User: The target is an HxlR family transcriptional regulator from Halobacteriales.

Target sequence: MSSDAQTATSVPEQTMANPPRFFEPGEAFDTIQEITGRKWHLRIVYHLLEAGPMGFSALKRVLDGVSSKMLSESLSALEAQRIVAREIVSDQPVRVEYSLTDRGSALEPAIAALLQWDAEFDRVEDD

Starting minibinder: SEETRRKLEPALRAIARSAEELEAAEREEREEGTEEARRRRREAEDRLDDLYYYAKPLAEELQ

Predicted starting complex, target first:
């Protein structure tokens, strides 16, 4: 018997064919944190939603202030989460593009909602 | 992994070609001094950088 009491296991057979909103969201928040918990991740997704596929240098130019190291790490993390894909799409001249996967593109409504939320309320001032 | 090696080899060859293209574009920029030549050099730099950052994590995975 697991000592962690697995809250999700206490209500597992109650789920429907479409997962209900009552499902324990802990694992979902872990996944969400992997995507949203770093400064550049959602910004990368936003620009790929707006402009379509982009190369590394083009992304660096639109992400004001990002270092090459941080961008490379962010793109690798997003690729590991299957949010972005990278490909060589041409070989004369050679072009490398980062694009959103279907999983990544599905973030669009969530990003839009977060941006609308930010626009509707004043930001908290630092004291 | 085998997939990582399969991706890396053509990327390294593309880097070598792109480096030659950049050298040529730099020479053209020095000789011509036009805005078009400067734009072509910047584009060649971008292509080389794009390839470098595509290949870098693949190479690190194999080390």
């Amino acid at each position: 018997m697991s000592s962690d009491a697995q809250t999700a296991t206490s209500v597992p057979e109650q789920t429907m064919a479409n997962p209900p909103r009552f499902f324990e969201p802990g694992e979902a928040f872990d996944t969400i944190q992997e995507i949203t918990g770093r400064k550049w991740h959602l910004r990368i997704v936003y620009h790929l939603l707006e402009a379509g596929p982009m190369g590394f240098s083009a992304l660096k130019r639109v992400l004001d202030g990002v270092s090459s190291k941080m961008l490379s790490e962010s793109l690798s993390a997003l690729e590991a989460q299957r949010i972005v894909a990278r490909e060589i799409v041409s070989d004369q001249p050679v072009r490398v593009e980062y694009s959103l996967t279907d999983r990544g593109s599905a973030l669009e409504p969530a990003i839009a909602a977060l941006l609308q939320w930010d626009a509707e309320f004043d930001r908290v001032e630092d004291d | 992994s085998e997939e990582t090696r399969r991706k890396l080899e053509p990327a390294l060859r593309a880097i070598a070609r792109s480096a030659e293209e950049l050298e040529a574009a730099e020479r053209e920029e020095r000789e011509e001094g036009t805005e078009e030549a400067r734009r072509r050099r910047r584009e060649a730099e971008d292509r080389l950088d794009d390839l470098y950052y595509y290949a870098k994590p693949l190479a690190e995975e194999l080390q």

All structures and binding effects here come from computation rather than measurement. What does R47E, in the binder's second helix, do?

Model: Predicted affinity is lower. R47 rests against target P93, whereas the glutamate variant has no reliably modelled placement. The charge reversal may be responsible, but the contacts cannot show that. The start remains the running best.

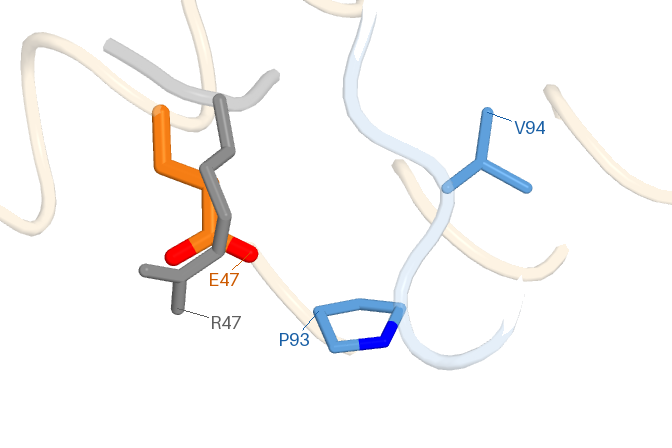
R47E beside target P93 and V94, with the old side chain gray, the new one orange and target residues blue. The close-ups each come from a single predicted structure, whose polar contacts are dashed; the text goes by what most predictions agree on, which may be fewer bonds.

User: What about Y54M, further along that helix?

Model: It underperforms in silico. Y54 lies across R86, I88 and V96 on the target's strands, and with methionine the binding arrangement becomes uncertain. A thin, flexible chain probably cannot cover that surface as a broad ring does.

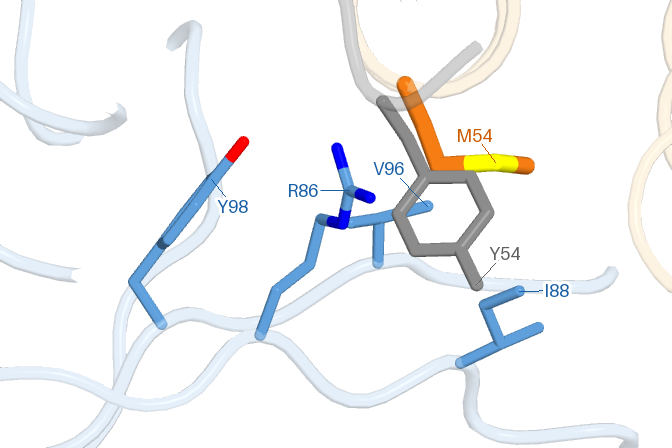
Y54M with target R86, I88, V96 and Y98.

User: And Y54I?

Model: Predicted affinity is far lower, and no dependable complex emerges. Isoleucine is hydrophobic, but short and branched near the backbone. Together with methionine, it suggests that this patch needs tyrosine's shape and reach as well as a nonpolar surface. Y54 stays.

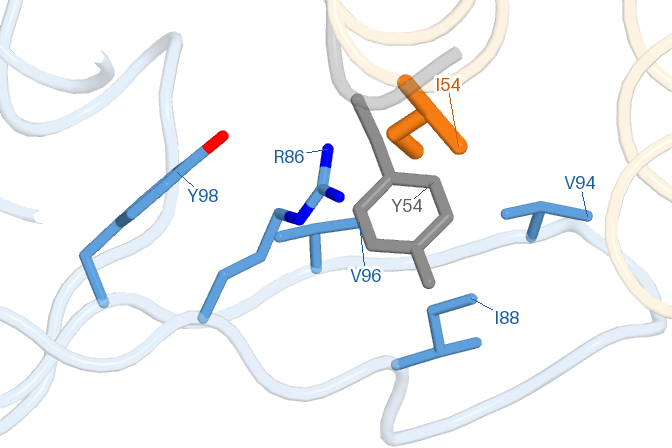
Y54I with target R86, I88, V94, V96 and Y98.

User: How does D50I, also in the second helix, fare?

Model: It is predicted to be very harmful. D50 hydrogen-bonds to the backbone of target F56 and S57 and to the S57 side chain, while touching V96. Isoleucine's side chain cannot make such bonds, which plausibly explains why the variant has no convincing placement.

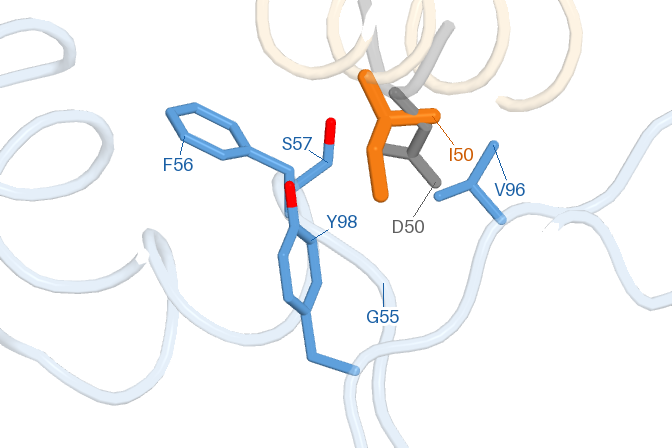
D50I laid onto the earlier design's pose, near target G55, F56, S57, V96 and Y98.

User: What happens next door with L51W?

Model: Predicted affinity is about the same. L51 sits against target V94 and V96, and tryptophan keeps both while reaching I88. Meanwhile, binder R47 loses target P93, and binder P57 loses target R86. The gain and losses may cancel, and the running best keeps leucine.

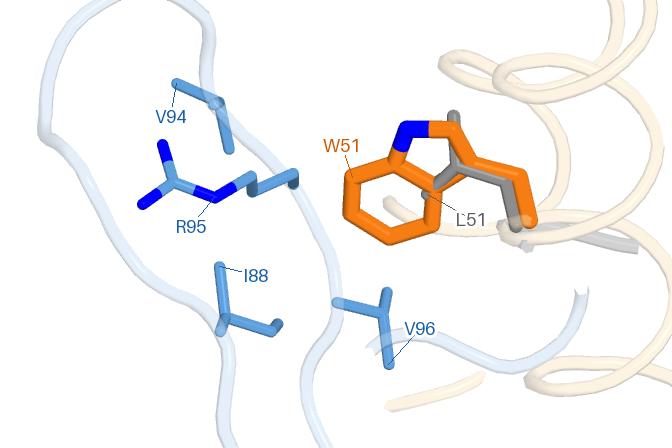
L51W with target I88, V94, R95 and V96.

User: What does D50L do?

Model: It underperforms badly in silico. Aspartate's hydrogen bonds to target F56 and S57 give way to a complex too uncertain to interpret. Leucine roughly shares aspartate's branched outline, so the missing ingredient is probably the carboxylate.

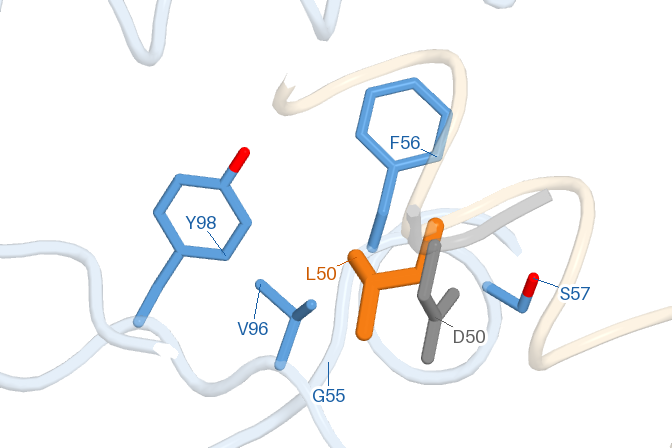
D50L overlaid on the earlier design's pose, with target G55, F56, S57, V96 and Y98.

User: What about P10R, in the binder's first helix?

Model: Predicted affinity is higher. P10 has no stable contact with the target, while arginine lies along target I88 and forms a salt bridge with D91, although binder P57 loses its contact with target R86. A long aliphatic stem ending in a positive charge seems suited to a hydrophobic residue beside an acidic loop. Removing proline may also steady the helix. This variant becomes the running best.

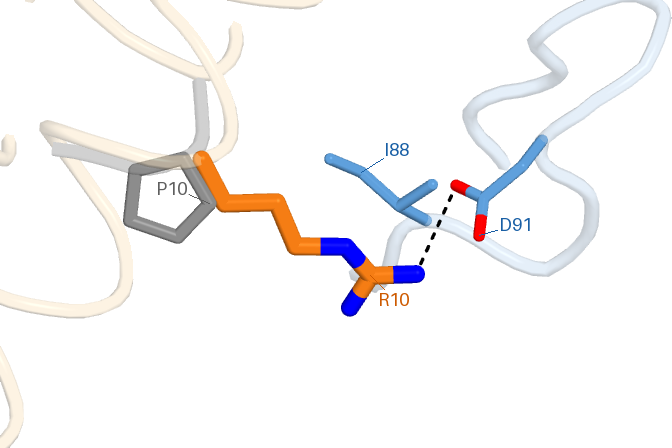
P10R with target I88 and D91.

User: On that background, how does D50Y do?

Model: Predicted affinity falls sharply. In the running best, D50 nestles against target G55, F56 and V96 and hydrogen-bonds to both the backbone and side chain of S57. The tyrosine variant cannot be placed with confidence. Its hydroxyl can form hydrogen bonds, but probably sits too far out on too bulky a ring.

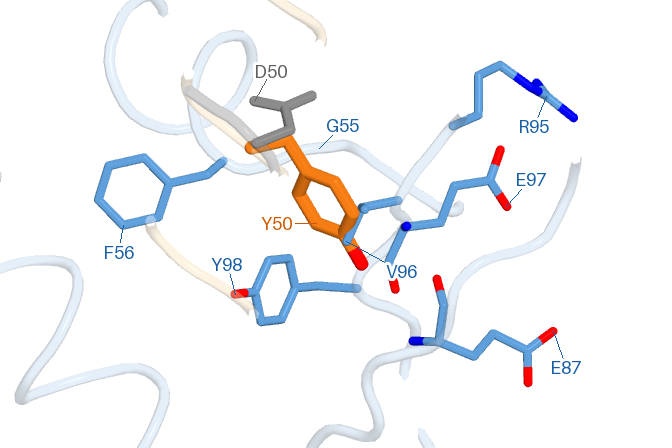
D50Y superimposed on the earlier design's pose, with target residues including G55, F56, V96 and Y98.

User: And Y53A, in the second helix?

Model: That replacement is predicted to be harmful. Y53 spans F56, S68 and S72 on the target's helices, whereas alanine reaches only F56. Binder D50 also loses target V96, and binder Y54 loses target E87. The ring appears both to cover surface and to help seat its neighbours, and it is retained.

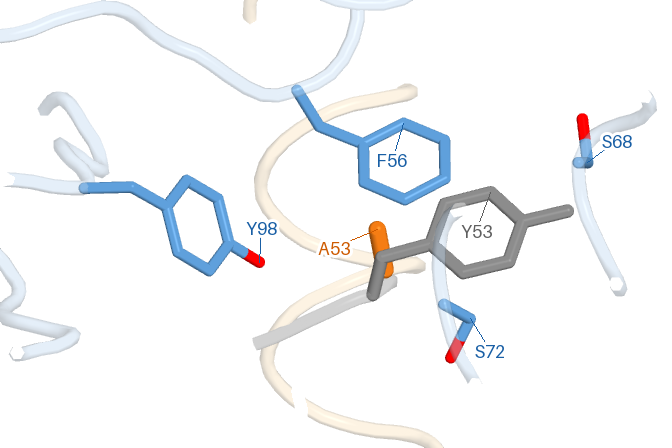
Y53A with target F56, S68, S72 and Y98.

User: What is the prediction for D50S?

Model: It underperforms by a wide margin in silico, leaving no trustworthy bound structure. Serine is small and polar, but shorter than aspartate and uncharged. Its single hydroxyl presumably cannot reproduce the carboxylate's bonds to target S57, so polarity alone seems insufficient.

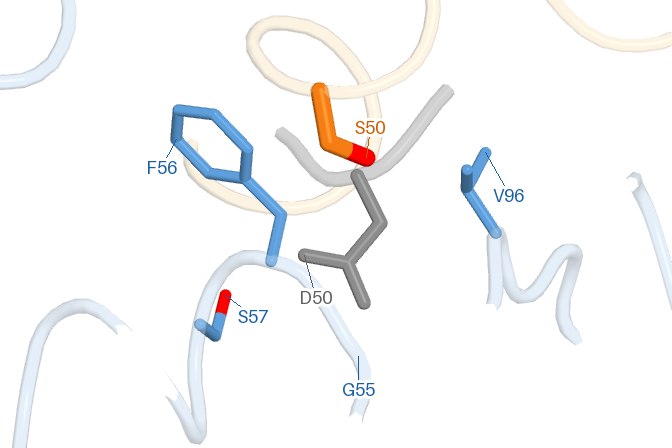
D50S with target G55, F56, S57 and V96.

User: How about Y52I, on the same helix?

Model: It is predicted to be harmless, with no real gain. Neither residue steadily touches the target, which may explain the tolerance. The model does lose the salt bridge from binder R10 to target D91, along with the contacts of binder D50 and Y53 with target V96 and S72, respectively. Evidently, some modelled contacts can disappear at little net cost. The running best keeps Y52.

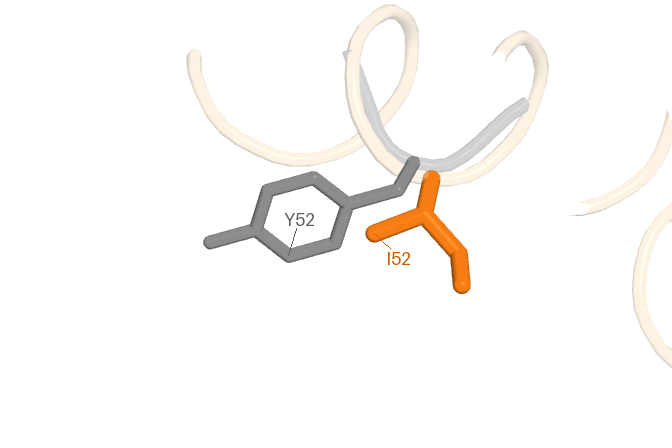
Y52I, with no target residue close enough to be drawn.

User: What does L58Y do, toward the end of the second helix?

Model: It outperforms the running best in silico. Leucine and tyrosine both merely graze target R86, so the contacts do not explain the gain. L58Y is carried forward alongside P10R.

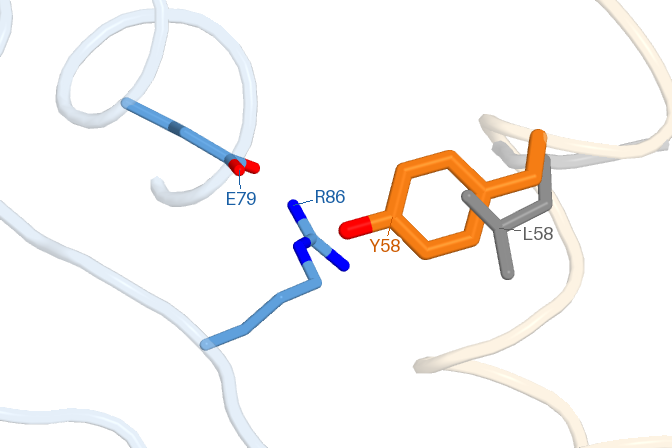
L58Y with target E79 and R86.

User: What about L51E?

Model: Predicted affinity is much lower. Leucine covers target V94 and V96, while glutamate leaves the binder's position unresolved. Burying a charge against two valines would strip away its water without offering a polar partner, a likely reason for the loss.

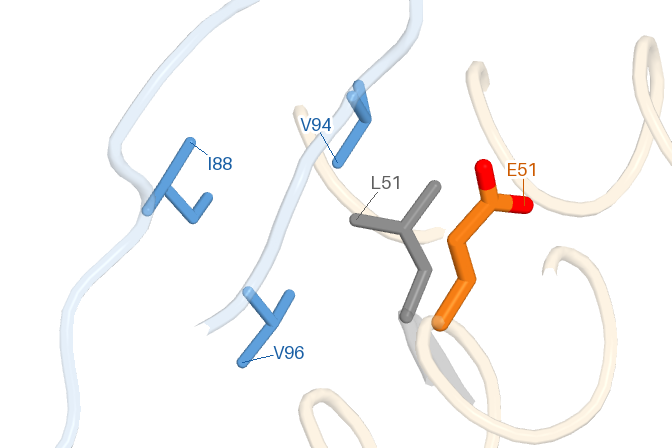
L51E with target I88, V94 and V96.

User: How does R10N compare?

Model: This variant underperforms in silico. Arginine leans on target I88 and pairs with D91, but asparagine only brushes I88 and forms no salt bridge. A short, neutral side chain seems unable to engage this edge of the site, so R10 stays.

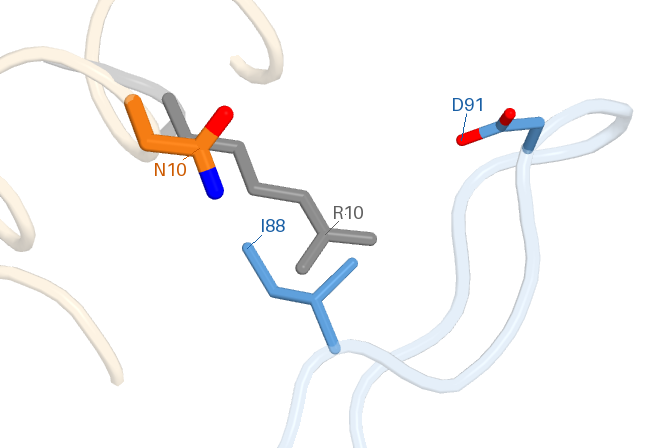
R10N with target I88 and D91.

User: And A14L, one turn along the first helix?

Model: Predicted affinity is far higher. Alanine scarcely reaches target V94, whereas leucine fits against I88, D91 and V94. Binder R17 also gains a hydrogen bond to the backbone of target D91, though binder R47 loses target P93. Leucine probably fills a gap between the first helix and the target's strand and loop. It joins P10R and L58Y in the running best.

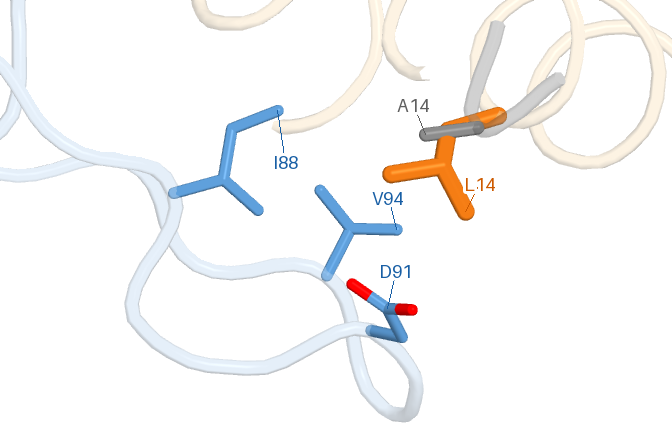
A14L with target I88, D91 and V94.

User: With those in place, what does L51F do?

Model: It is predicted to be very harmful. Phenylalanine keeps leucine's contacts with target V94 and V96 and adds R95. However, target D91 loses its salt bridge with binder R10, its contact with L14 and its hydrogen bond with R17. The rigid ring may shift the loop away from the first helix. Tryptophan's tolerance here argues against size alone, although that result comes from a binder without R10 or L14.

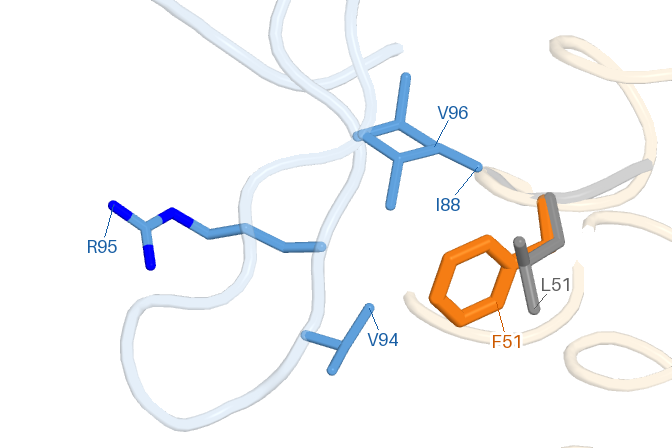
L51F with target I88, V94, R95 and V96.

User: What about L51M?

Model: Predicted affinity is lower. Methionine retains target V94 and V96 and adds I88. Binder R17 gains target V94, and binder E21 touches target P93 and hydrogen-bonds to the V94 backbone. Against that, binder D50 loses target V96, and binder Y58 loses the contact it has with target R86 in the running best. Those losses, or methionine's flexibility, may outweigh the additions, but the contacts do not settle it.

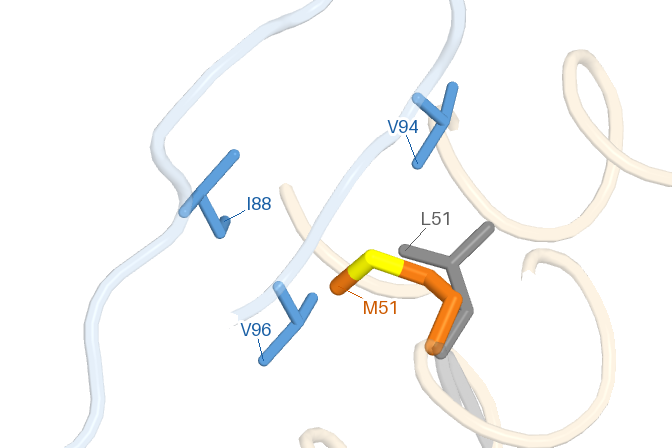
L51M with target I88, V94 and V96.

User: What happens with R10P, which restores the starting residue?

Model: The reversion underperforms in silico. Arginine's contacts with target I88 and D91 disappear, and proline makes no lasting ones of its own. Arginine therefore appears to contribute even with binder L14 nearby, and it is kept.

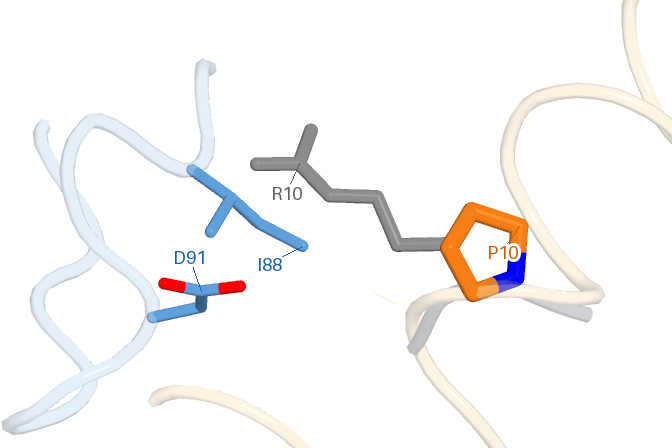
R10P with target I88 and D91.

User: How does L51Y fare?

Model: Predicted affinity drops steeply. Tyrosine still meets target V94 and V96 and adds a hydrogen bond to the V94 backbone. Yet, as with phenylalanine, binder R10, L14 and R17 all lose their interactions with target D91. The shared pattern suggests that these rings disturb how the first helix meets the loop, and that a local hydrogen bond cannot compensate. Leucine stays.

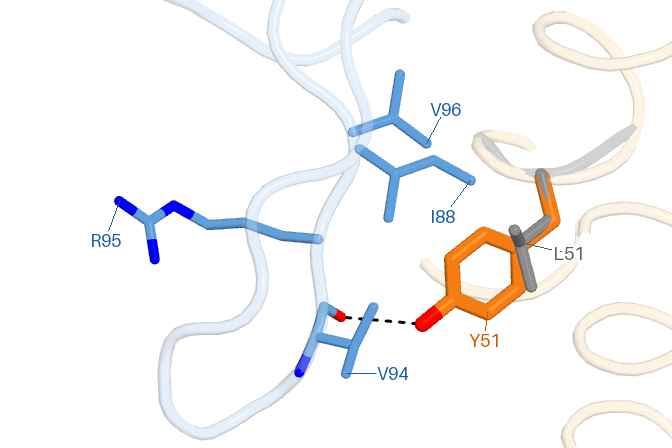
L51Y with target I88, V94, R95 and V96.

User: Which design is best overall?

Model: The one carrying P10R, A14L and L58Y. It far outperforms the start in silico, and its interface is modelled with confidence.

Its sequence is: SEETRRKLERALRLIARSAEELEAAEREEREEGTEEARRRRREAEDRLDDLYYYAKPYAEELQ

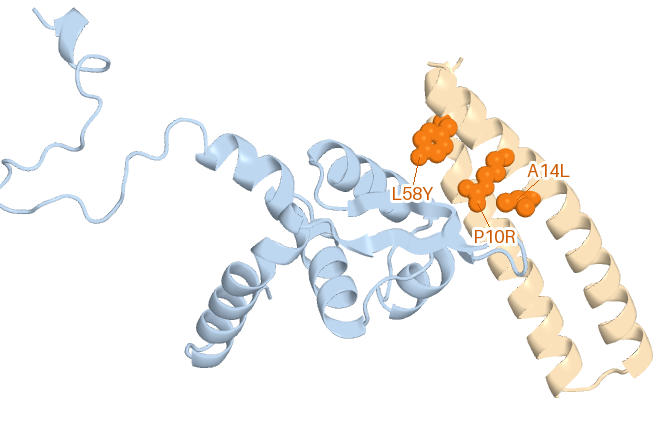
The whole final complex, with the target pale blue, the binder pale orange and side chains that differ from the start as orange spheres.

User: What does this target want from a binder?

Model: The predictions favor a precise polar anchor flanked by well-fitted hydrophobic side chains. On the binder's second helix, the anchor is D50, hydrogen-bonded to the backbone and side chain of target S57. Binder Y53 covers target F56, S68 and S72, while binder Y54 covers target R86, E87, I88 and V96, and both positions appear to need a broad ring. Leucine is favored at binder position 51, against target V94 and V96. Tyrosine is preferred to leucine at 58, near target R86, for unclear reasons. Binder D46 forms a salt bridge with target R61, though no variant tests it.

On the first helix, the predictions favor side chains long enough to reach target I88 and the loop holding D91 and V94. That means arginine at 10 and, especially, hydrophobic leucine at 14, with binder R17 bonding to the loop's backbone.

They disfavor exchanging binder D50 for a hydrophobic, aromatic or shorter polar residue, removing the rings at 53 or 54, shortening R10, and placing glutamate at 47 or 51. Once the first helix engages the loop, methionine at 51 also lowers predicted affinity, and phenylalanine or tyrosine lowers it greatly, even though each adds contacts locally.